# An antibody Fv against a Pyramidobacter RidA family protein

The target, a RidA family protein from Pyramidobacter: MKEIMRVKGLKPRGHYALALIHDGLIFISGQLSKDPETGENRPGSMKEETMRALNNVDLILRECGSSRDKVLKTTAFVGSQDDWAAVNQCYAEFFGDRHPARSIVPVGALNAGLKVEIEVIAAVE

The starting Fv, with VH and VL each numbered sequentially: VH: EVKLQESGPSLVKPSQTLSLTCSVTGDSIRYGSWSWIRQFPGNRLEYMGFVYYAGDTHYNPSLKSRISITRDTSKNQYYLDLNSVTTEDTAVYYCANLDLDYWGQGTTVTVSS VL: DIELTQSPATLSVTPGNSVSISCRASQSLLLGEGMNYLFWYQQKSHESPRLLIKYATTLVSGIPSRFSGSGSGTDFTLSINSVETEDLAVYFCQQSLDDNFTFGGGTKLEIK

In silico complex, binder last:
């Protein structure tokens, strides 16, 4: 099992790995709307934050030798059920013809007041 | 059993370019960050720089005008070039991946006339 | 950028006694909720460094339990309980909070 603890400015801020690679699978810890170069939070609209979180997932996948084409399962944690449509639109843009297994889960407040957190399971290339 | 092995010249003349190769077996260099670290006489360790999968690099600011780190993923190797060396560049040079605790055994490079 | 100051530079100890090595960072190495990007290495003569402690407190698998790490923020300690003769080495702290990784100056542990 291999722990990934750094992708540019993206680093664990608690007792977790950024990603784990095991038996041909990649487990990516929940990503937020952060600047990938500095690790600083970047609040924005629901769509802006969802796309930044997805783009951070993409960056981590690339550093694991994988791609968005290999995503199997994703879970998006959001502040309200009302956010479903915005997240869904971002997923359509990001994944195109592919349809990963997905759950969108309403929760309370997310880390640092951000609007969405996305965790991912992917295959290694 | 991951192994990193430095190779290159043990003696380099001042003003020349020091070129080293790190050969990696047992793991792929296509992900993570792959570093060069040197150790001067007197034990001081200095991080030199790293390269990661996308080819982006980070270099120690003290070396940035003289250093280049590159890779060849098809050979599973990465490289150090240090330009314009002086006797102060005499050190043991390690290739390493600090996040995974991979270290080579080190290669001694002496810069001398 | 981030300076690491180790003390003492040299320790001399009789086997069976305990020692502590200090590492002080010029700025906090703490990120978020408890992640200190501080690492301890052991380097025996003619060998490459070997990781002992990761993230200030986590003992690496296979390292003897007489080694431990403590501290947070700017002040960190490596402790060796009941020193053994095989512990003769130089010990380094290292930070990777930023990409410009830095090492402490080292502490030479001598066994008497």
């Amino acid at each position: 099992m291999k722990e990934i603890m750094r992708v540019k400015g993206l680093k664990p801020r608690g007792h977790y790995a950024l990603a784990l690679i095991h038996d041909g699978l990649i487990f990516i810890s929940g990503q937020l709307s952060k600047d990938p170069e500095t690790g600083e939070n970047r609040p924005g609209s629901m769509k802006e934050e969802t796309m930044r979180a997805l783009n951070n997932v993409d960056l981590i996948l690339r550093e694991c030798g994988s791609s968005r084409d290999k995503v199997l399962k994703t879970t998006a944690f959001v502040g309200s059920q009302d956010d479903w449509a915005a997240v869904n639109q971002c997923y359509a843009e990001f994944f195109g013809d592919r349809h990963p297994a997905r759950s969108i889960v309403p929760v309370g407040a997310l880390n640092a007041g951000l609007k969405v957190e996305i965790e991912v399971i992917a295959a290694v290339e | 059993e991951v192994k990193l092995q430095e190779s290159g010249p043990s003696l380099v003349k001042p003003s020349q370019t020091l070129s080293l190769t790190c050969s990696v077996t047992g793991d792929s260099i296509r992900y993570g960050s792959w570093s060069w670290i040197r150790q001067f006489p007197g034990n001081r360790l200095e991080y030199m720089g790293f390269v990661y999968y996308a080819g982006d690099t980070h270099y120690n600011p003290s070396l940035k005008s003289r250093i280049s780190i590159t890779r060849d993923t098809s050979k599973n190797q990465y490289y150090l070039d240090l330009n314009s060396v002086t006797t102060e560049d005499t050190a043991v040079y390690y290739c390493a991946n600090l996040d995974l605790d991979y270290w080579g055994q080190g290669t001694t490079v002496t810069v001398s006339s | 950028d981030i300076e690491l100051t180790q003390s003492p530079a040299t320790l001399s100890v009789t086997p069976g006694n305990s020692v502590s090595i200090s590492c002080r960072a010029s700025q906090s190495l703490l990120l978020g909720e408890g992640m200190n990007y501080l690492f301890w290495y052991q380097q025996k003569s003619h060998e490459s460094p070997r990781l002992l402690i990761k993230y200030a407190t986590t003992l690496v698998s296979g390292i003897p339990s007489r080694f431990s790490g403590s501290g947070s923020g700017t002040d960190f300690t490596l402790s060796i309980n009941s020193v053994e003769t095989e512990d003769l080495a130089v010990y380094f702290c290292q930070q990777s909070l930023d990409d410009n990784f830095t090492f402490g100056g080292g502490t030479k542990l001598e066994i008497k």

All structures and binding outcomes described here were computed, not measured.

## The light-chain loops and their heavy-chain neighbours

The first variant, VL L97H, changed a CDR-L3 leucine whose backbone hydrogen-bonded to target K11. It was a far poorer predicted binder than the starting design, which remained the incumbent. No reliable pose emerged. Histidine has the same backbone groups, so the trouble probably lay in how its side chain fitted or shaped the loop.

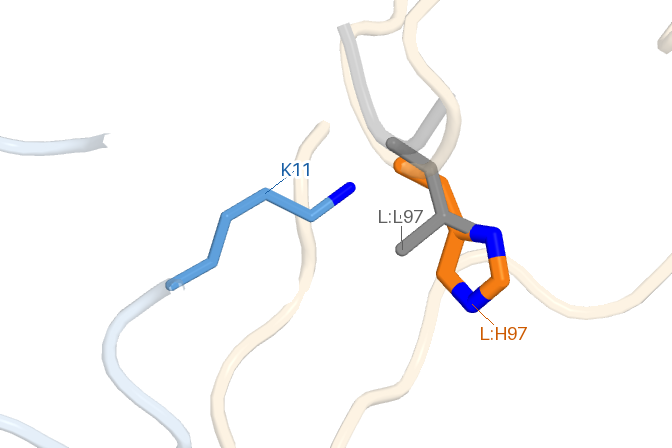
VL L97H near target K11, with the old side chain in gray, the new one in orange and target residues in blue. Each close-up shows one of several predicted models, with close polar atoms joined by dashes; the discussion ignores those that don't recur across predictions.

In VL L31F+G32Q+F101H, the original leucine lay against target K11 and R13, the glycine grazed R13, and the phenylalanine rested on target R6. The variant was predicted to bind more weakly and was dropped. Its placement was too uncertain to read contacts or single out a cause.

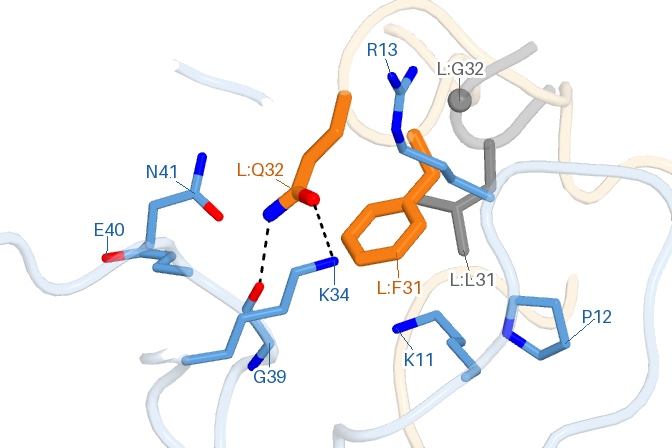
VL L31F+G32Q with target K11, P12, R13 and nearby residues.

VH Y52M+VL L97V replaced a CDR-H2 tyrosine that packed against target K8 and E63, along with the leucine bonded to target K11. Predicted binding weakened, and the incumbent stayed. With no dependable pose, the loss could not be assigned to either change.

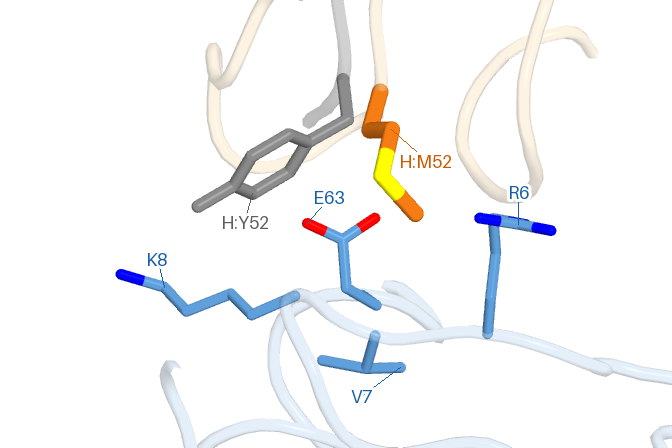
VH Y52M beside target R6, V7, K8 and E63.

VH L100V shortened a CDR-H3 side chain that leaned on target K2. This was a poorer predicted binder and was set aside. The complex was again ill defined, though valine's shorter reach or its branching near the backbone may have suited the loop less well.

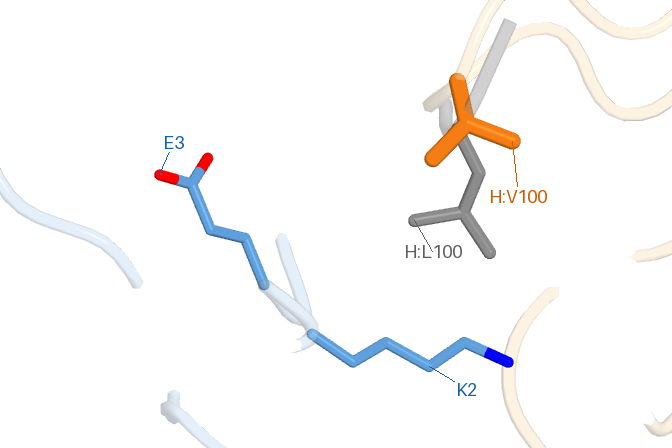
VH L100V near target K2 and E3.

VL L31Y altered only the CDR-L1 leucine lying against target K11 and R13. The variant was predicted to bind more weakly, leaving the starting design in place. No trustworthy pose was found. Leucine can nestle against the hydrocarbon stems of lysine and arginine, and a broad ring may have fitted them less well.

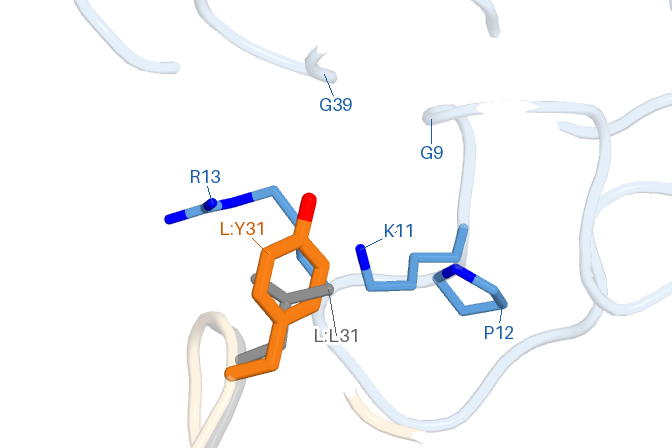
VL L31Y with target K11, P12, R13 and their surroundings.

## CDR-H1 beside target K2 and E63

VH Y31T exchanged a tyrosine that packed on target K2, I21 and C64 for a small hydroxyl-bearing residue. The result was a better predicted binder and became the incumbent. Threonine preserved that packing and hydrogen-bonded to K2 through both backbone and side chain, while the backbone of VH S28 also bonded to K2. The smaller residue probably let the loop's polar groups approach the target.

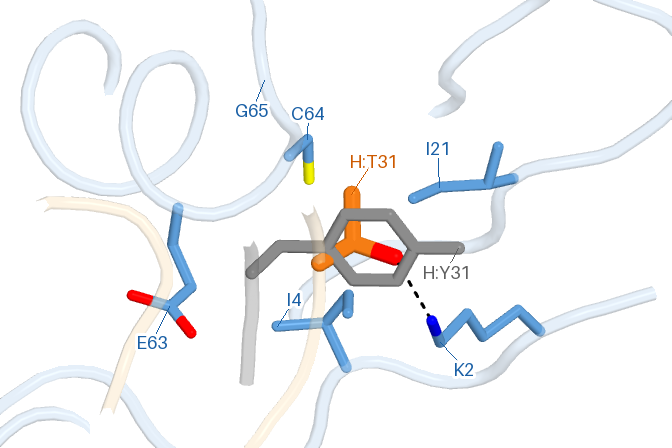
VH Y31T among target K2, I4, I21, E63, C64 and G65.

Next came VH S28Q+S33Y, at the serine whose backbone had just engaged target K2 and another that only brushed target E63. This variant was predicted to bind more tightly and took over as incumbent. VH Y33 packed on target R6 and hydrogen-bonded to the backbone of target K8, whereas VH Q28 had no persistent contact. VH T31 shifted from K2 and I21 toward E63. Longer reach at VH 33 was a plausible benefit, but neither change was tested alone.

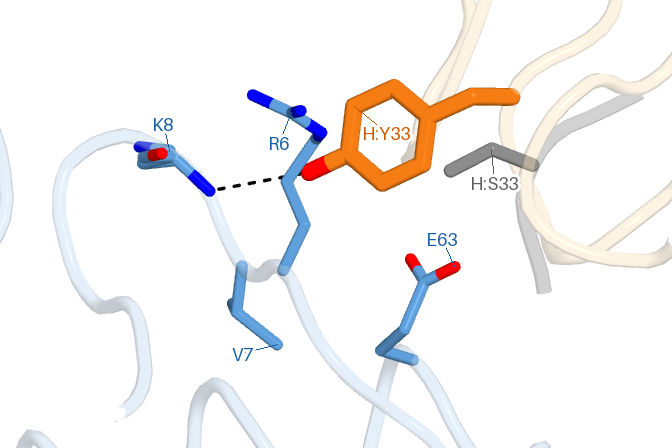
VH S33Y beside target R6, V7, K8 and E63.

## The loops around target R6 and R13

VL G32Y+F101W enlarged the glycine at the edge of target R13 and the phenylalanine resting on target R6. It was a much poorer predicted binder and was rejected. VL Y32 packed on R13 and VL G34 gained a backbone bond to it, but VL W101 scarcely reached R6. VL M35 lost its packing on target P12 and R13, and VL D99 its salt bridge to R6. The added bulk seemed to displace established contacts.

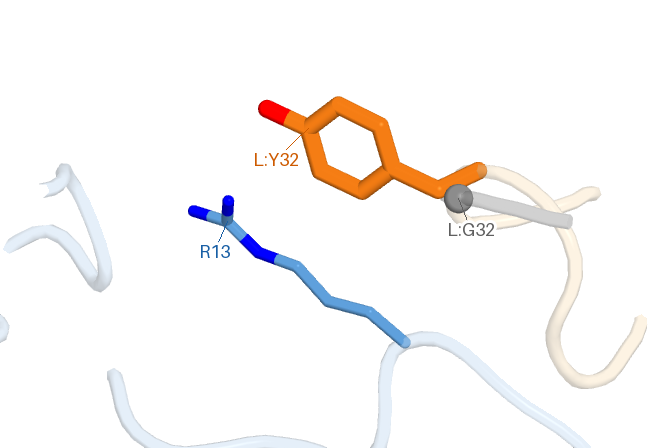
VL G32Y next to target R13.

Before VH G32R+D99E+VL M35N, the glycine's backbone bonded to target E63, the aspartate formed a salt bridge with target R6, and the methionine covered target P12, R13 and G14. Predicted binding fell sharply, so the incumbent held. No pose was firm enough to interpret. Crowding at the glycine and loss of methionine's nonpolar surface were both possible causes.

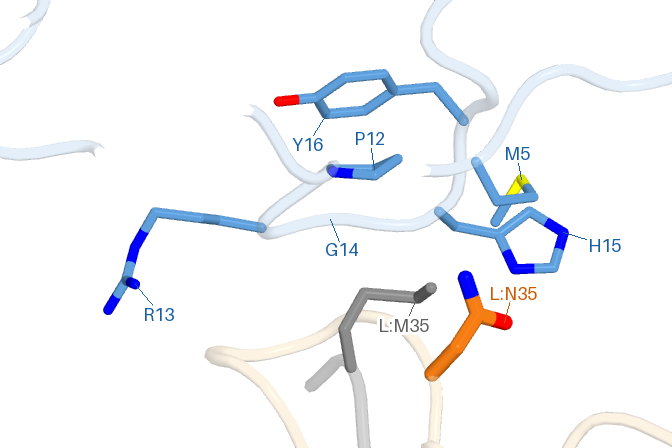
VL M35N with target M5 and the loop from P12 to Y16.

VH T31S+Y33Q+L98V changed the threonine packed on target E63, the tyrosine touching target R6 and K8, and a CDR-H3 leucine with no lasting contact. Predicted to bind more tightly, it became the new incumbent. VH S31 hydrogen-bonded to target K2 and packed on C64. VH Q33 bonded to both the R6 backbone and E63, and VH V98 packed on R6. VH D27 and Q28 gained contacts with K2. Glutamine's amide, both donor and acceptor, seemed well suited to bridging separate target segments, although the three changes shared the credit.

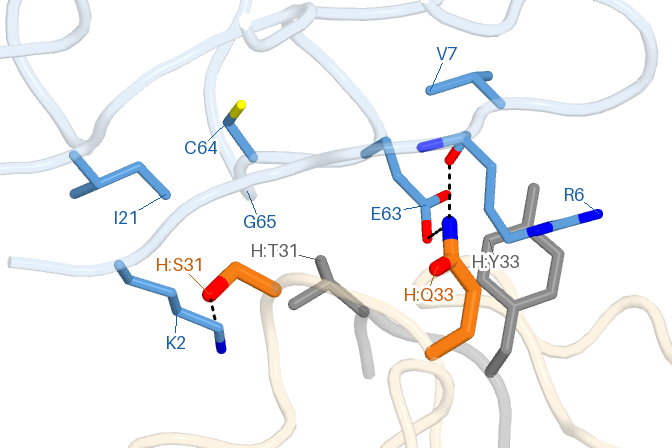
VH T31S+Y33Q with target K2, R6, E63, C64 and neighbouring residues.

VL S96K+D98Y+F101S involved three CDR-L3 residues facing target R6: the serine bonded to it through its backbone, the aspartate skimmed it, and the phenylalanine packed on it. The variant was predicted to bind far more weakly and was discarded. VL K96 kept the backbone bond and VL Y98 remained marginal, but VL S101 lost contact, and CDR-H1 gave up several interactions with target K2. Removing a ring from the arginine while making its surroundings more positive probably worked against binding.

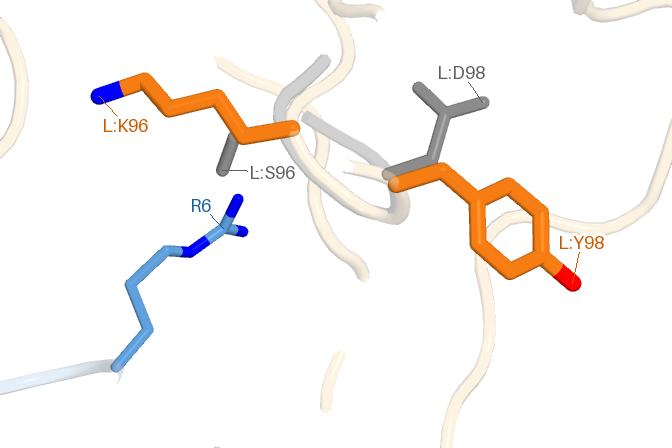
VL S96K+D98Y beside target R6.

VH D27N+VL L31T changed an aspartate that packed and formed a salt bridge with target K2, plus the leucine on target K11 and R13. This was a far poorer predicted binder, and the incumbent was retained. VH N27 disengaged, while VL T31 packed on R13 and bonded to its backbone but no longer covered K11. Lost charge pairing or lost leucine packing could have contributed; the pair did not distinguish them.

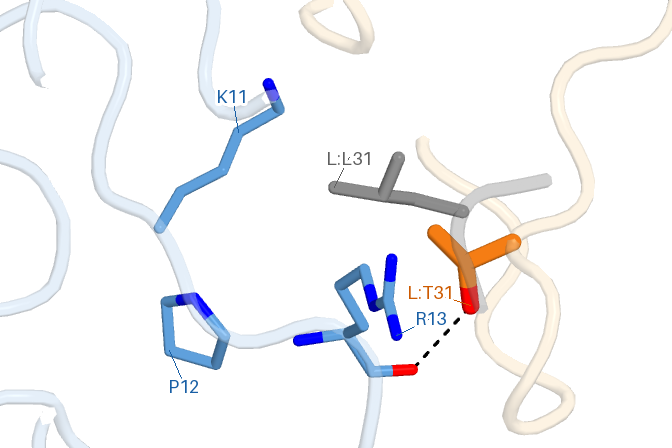
VL L31T with target K11, P12 and R13.

## The heavy-chain loops along target K2 to K8 and E63

VH W34E replaced a tryptophan that made only glancing contact with target K2. Predicted binding was essentially unchanged, and the change was not adopted. Glutamate found no stable partner. VH D27 and Q28 lost their K2 contacts, while VH R30 gained packing on target V124 and VH Y52 on target R6 and V7. The D27 salt bridge thus appeared dispensable when other contacts compensated.

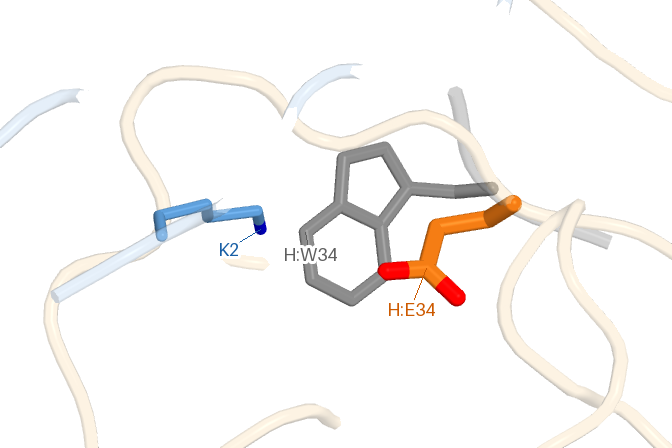
VH W34E near target K2.

In VH V98Y+VL M35E, the valine had packed on target R6 and the methionine on target P12, R13 and G14. The variant was predicted to bind much more weakly and went no further. VH Y98 kept the packing and added a hydrogen bond to R6, but VL E35 merely grazed target H15, and VH D27 and Q28 let go of target K2. As with asparagine earlier, a polar residue may have been a poor substitute for methionine, though neither replacement was isolated.

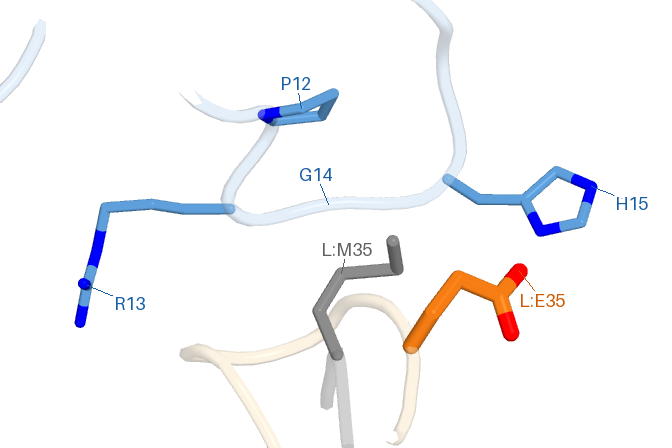
VL M35E beside target P12, R13, G14 and H15.

VH W34E+Y52L revisited the tryptophan near target K2, together with the tyrosine that packed on target K8 and E63 and bonded to the K8 backbone. It was a better predicted binder, and both changes entered the incumbent. VH E34 had no regular contact and VH L52 touched the target only lightly. However, VH F50 now packed on target R6, VH D56 packed on K8, and the VH A54 backbone bonded to E63, while some K2 contacts disappeared. Since W34E alone was neutral, Y52L probably mattered, perhaps by letting its neighbours settle closer. Smaller size was no guarantee, as the earlier methionine variant, with a different companion change, had fared worse.

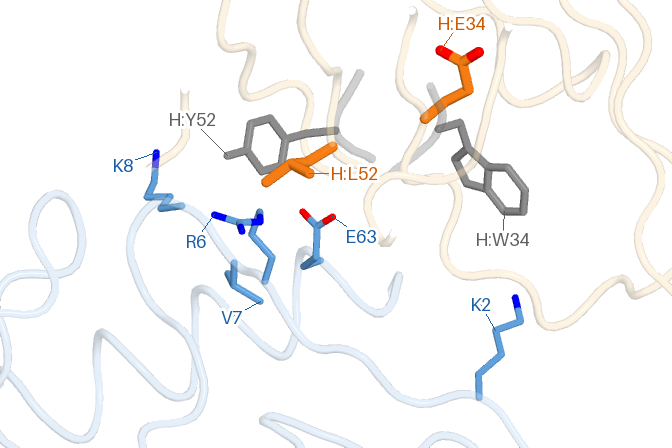
VH W34E+Y52L with target K2, R6, V7, K8 and E63.

VH Y53K+VL L97S changed a tyrosine that packed on target E63 and G65 and bonded to E63 through its backbone, plus the leucine bonded to target K11. Weaker binding was predicted, so the incumbent stood. Both new residues preserved those contacts, and lysine formed no salt bridge with E63. VL Y37 lost its packing on K11, while VH L52 gained some on target R6. These small shifts did not clearly explain the decline.

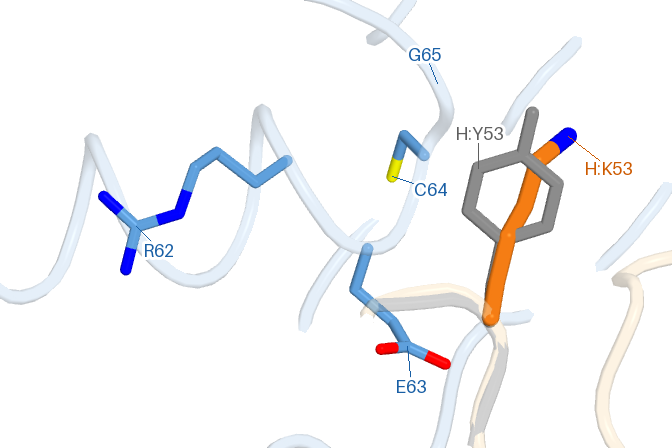
VH Y53K against target R62, E63, C64 and G65.

VH D99E lengthened an aspartate that by then packed on target M5. The variant was an equivalent predicted binder and was not retained. Glutamate kept the packing and reached target R6 to form a salt bridge, but VL S96 lost its backbone bond to that arginine. One polar interaction apparently replaced another.

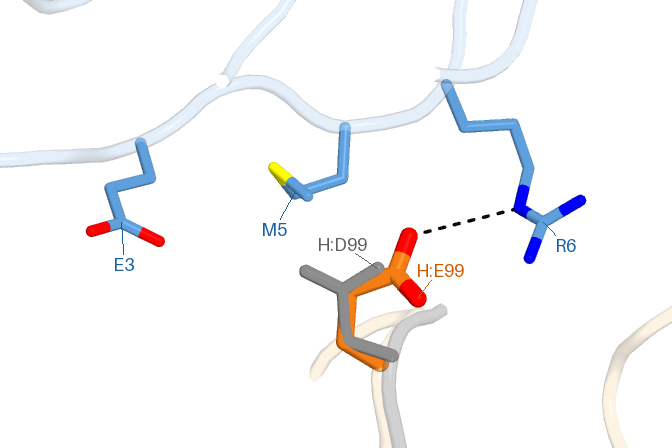
VH D99E near target E3, M5 and R6.

## The assembled interface

The best design carried VH S28Q+Y31S+S33Q+W34E+Y52L+L98V with an unaltered VL. It was a far better predicted binder than the starting Fv, and its interface was modelled with confidence.

Its sequence: VH: EVKLQESGPSLVKPSQTLSLTCSVTGDQIRSGQESWIRQFPGNRLEYMGFVLYAGDTHYNPSLKSRISITRDTSKNQYYLDLNSVTTEDTAVYYCANVDLDYWGQGTTVTVSS VL: DIELTQSPATLSVTPGNSVSISCRASQSLLLGEGMNYLFWYQQKSHESPRLLIKYATTLVSGIPSRFSGSGSGTDFTLSINSVETEDLAVYFCQQSLDDNFTFGGGTKLEIK

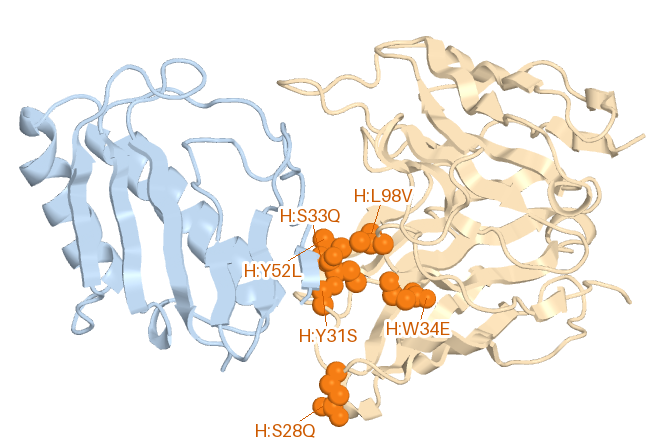
The final complex, with the target in pale blue, the binder in pale orange and the side chains that differ from the start as orange spheres.

## What the target asks of a binder

The predictions favored preserving the light chain's hold on target K11 to G14: nonpolar VL L31 and M35, aromatic VL Y37, and backbone bonds from VL E33 and L97. Every variant that replaced VL L31, M35, L97 or F101 was predicted to bind more weakly, although only L31 and L97 were changed alone.

At target R6, the preferred arrangement combined aromatic packing from VH F50 and VL F101, a carboxylate from VL D99 and a backbone bond from VL S96. Nearby, VH D99 and VL Y55 covered target M5, and VH D56 paired with target K8.

The heavy chain offered the room for predicted gains. It favored a small hydroxyl residue at VH 31, a glutamine at VH 33 linking the R6 backbone to target E63, and leucine at VH 52 alongside W34E. VH Y53 and A54 held E63 through their backbones, and VH I29 and R30 packed on target K2, whose partners varied considerably.

The predictions argued against extra bulk in CDR-L1, polar replacements for the light chain's packing residues, and positive charge beside R6. They also discouraged judging a change by one new hydrogen bond or salt bridge, since such gains often came with losses elsewhere.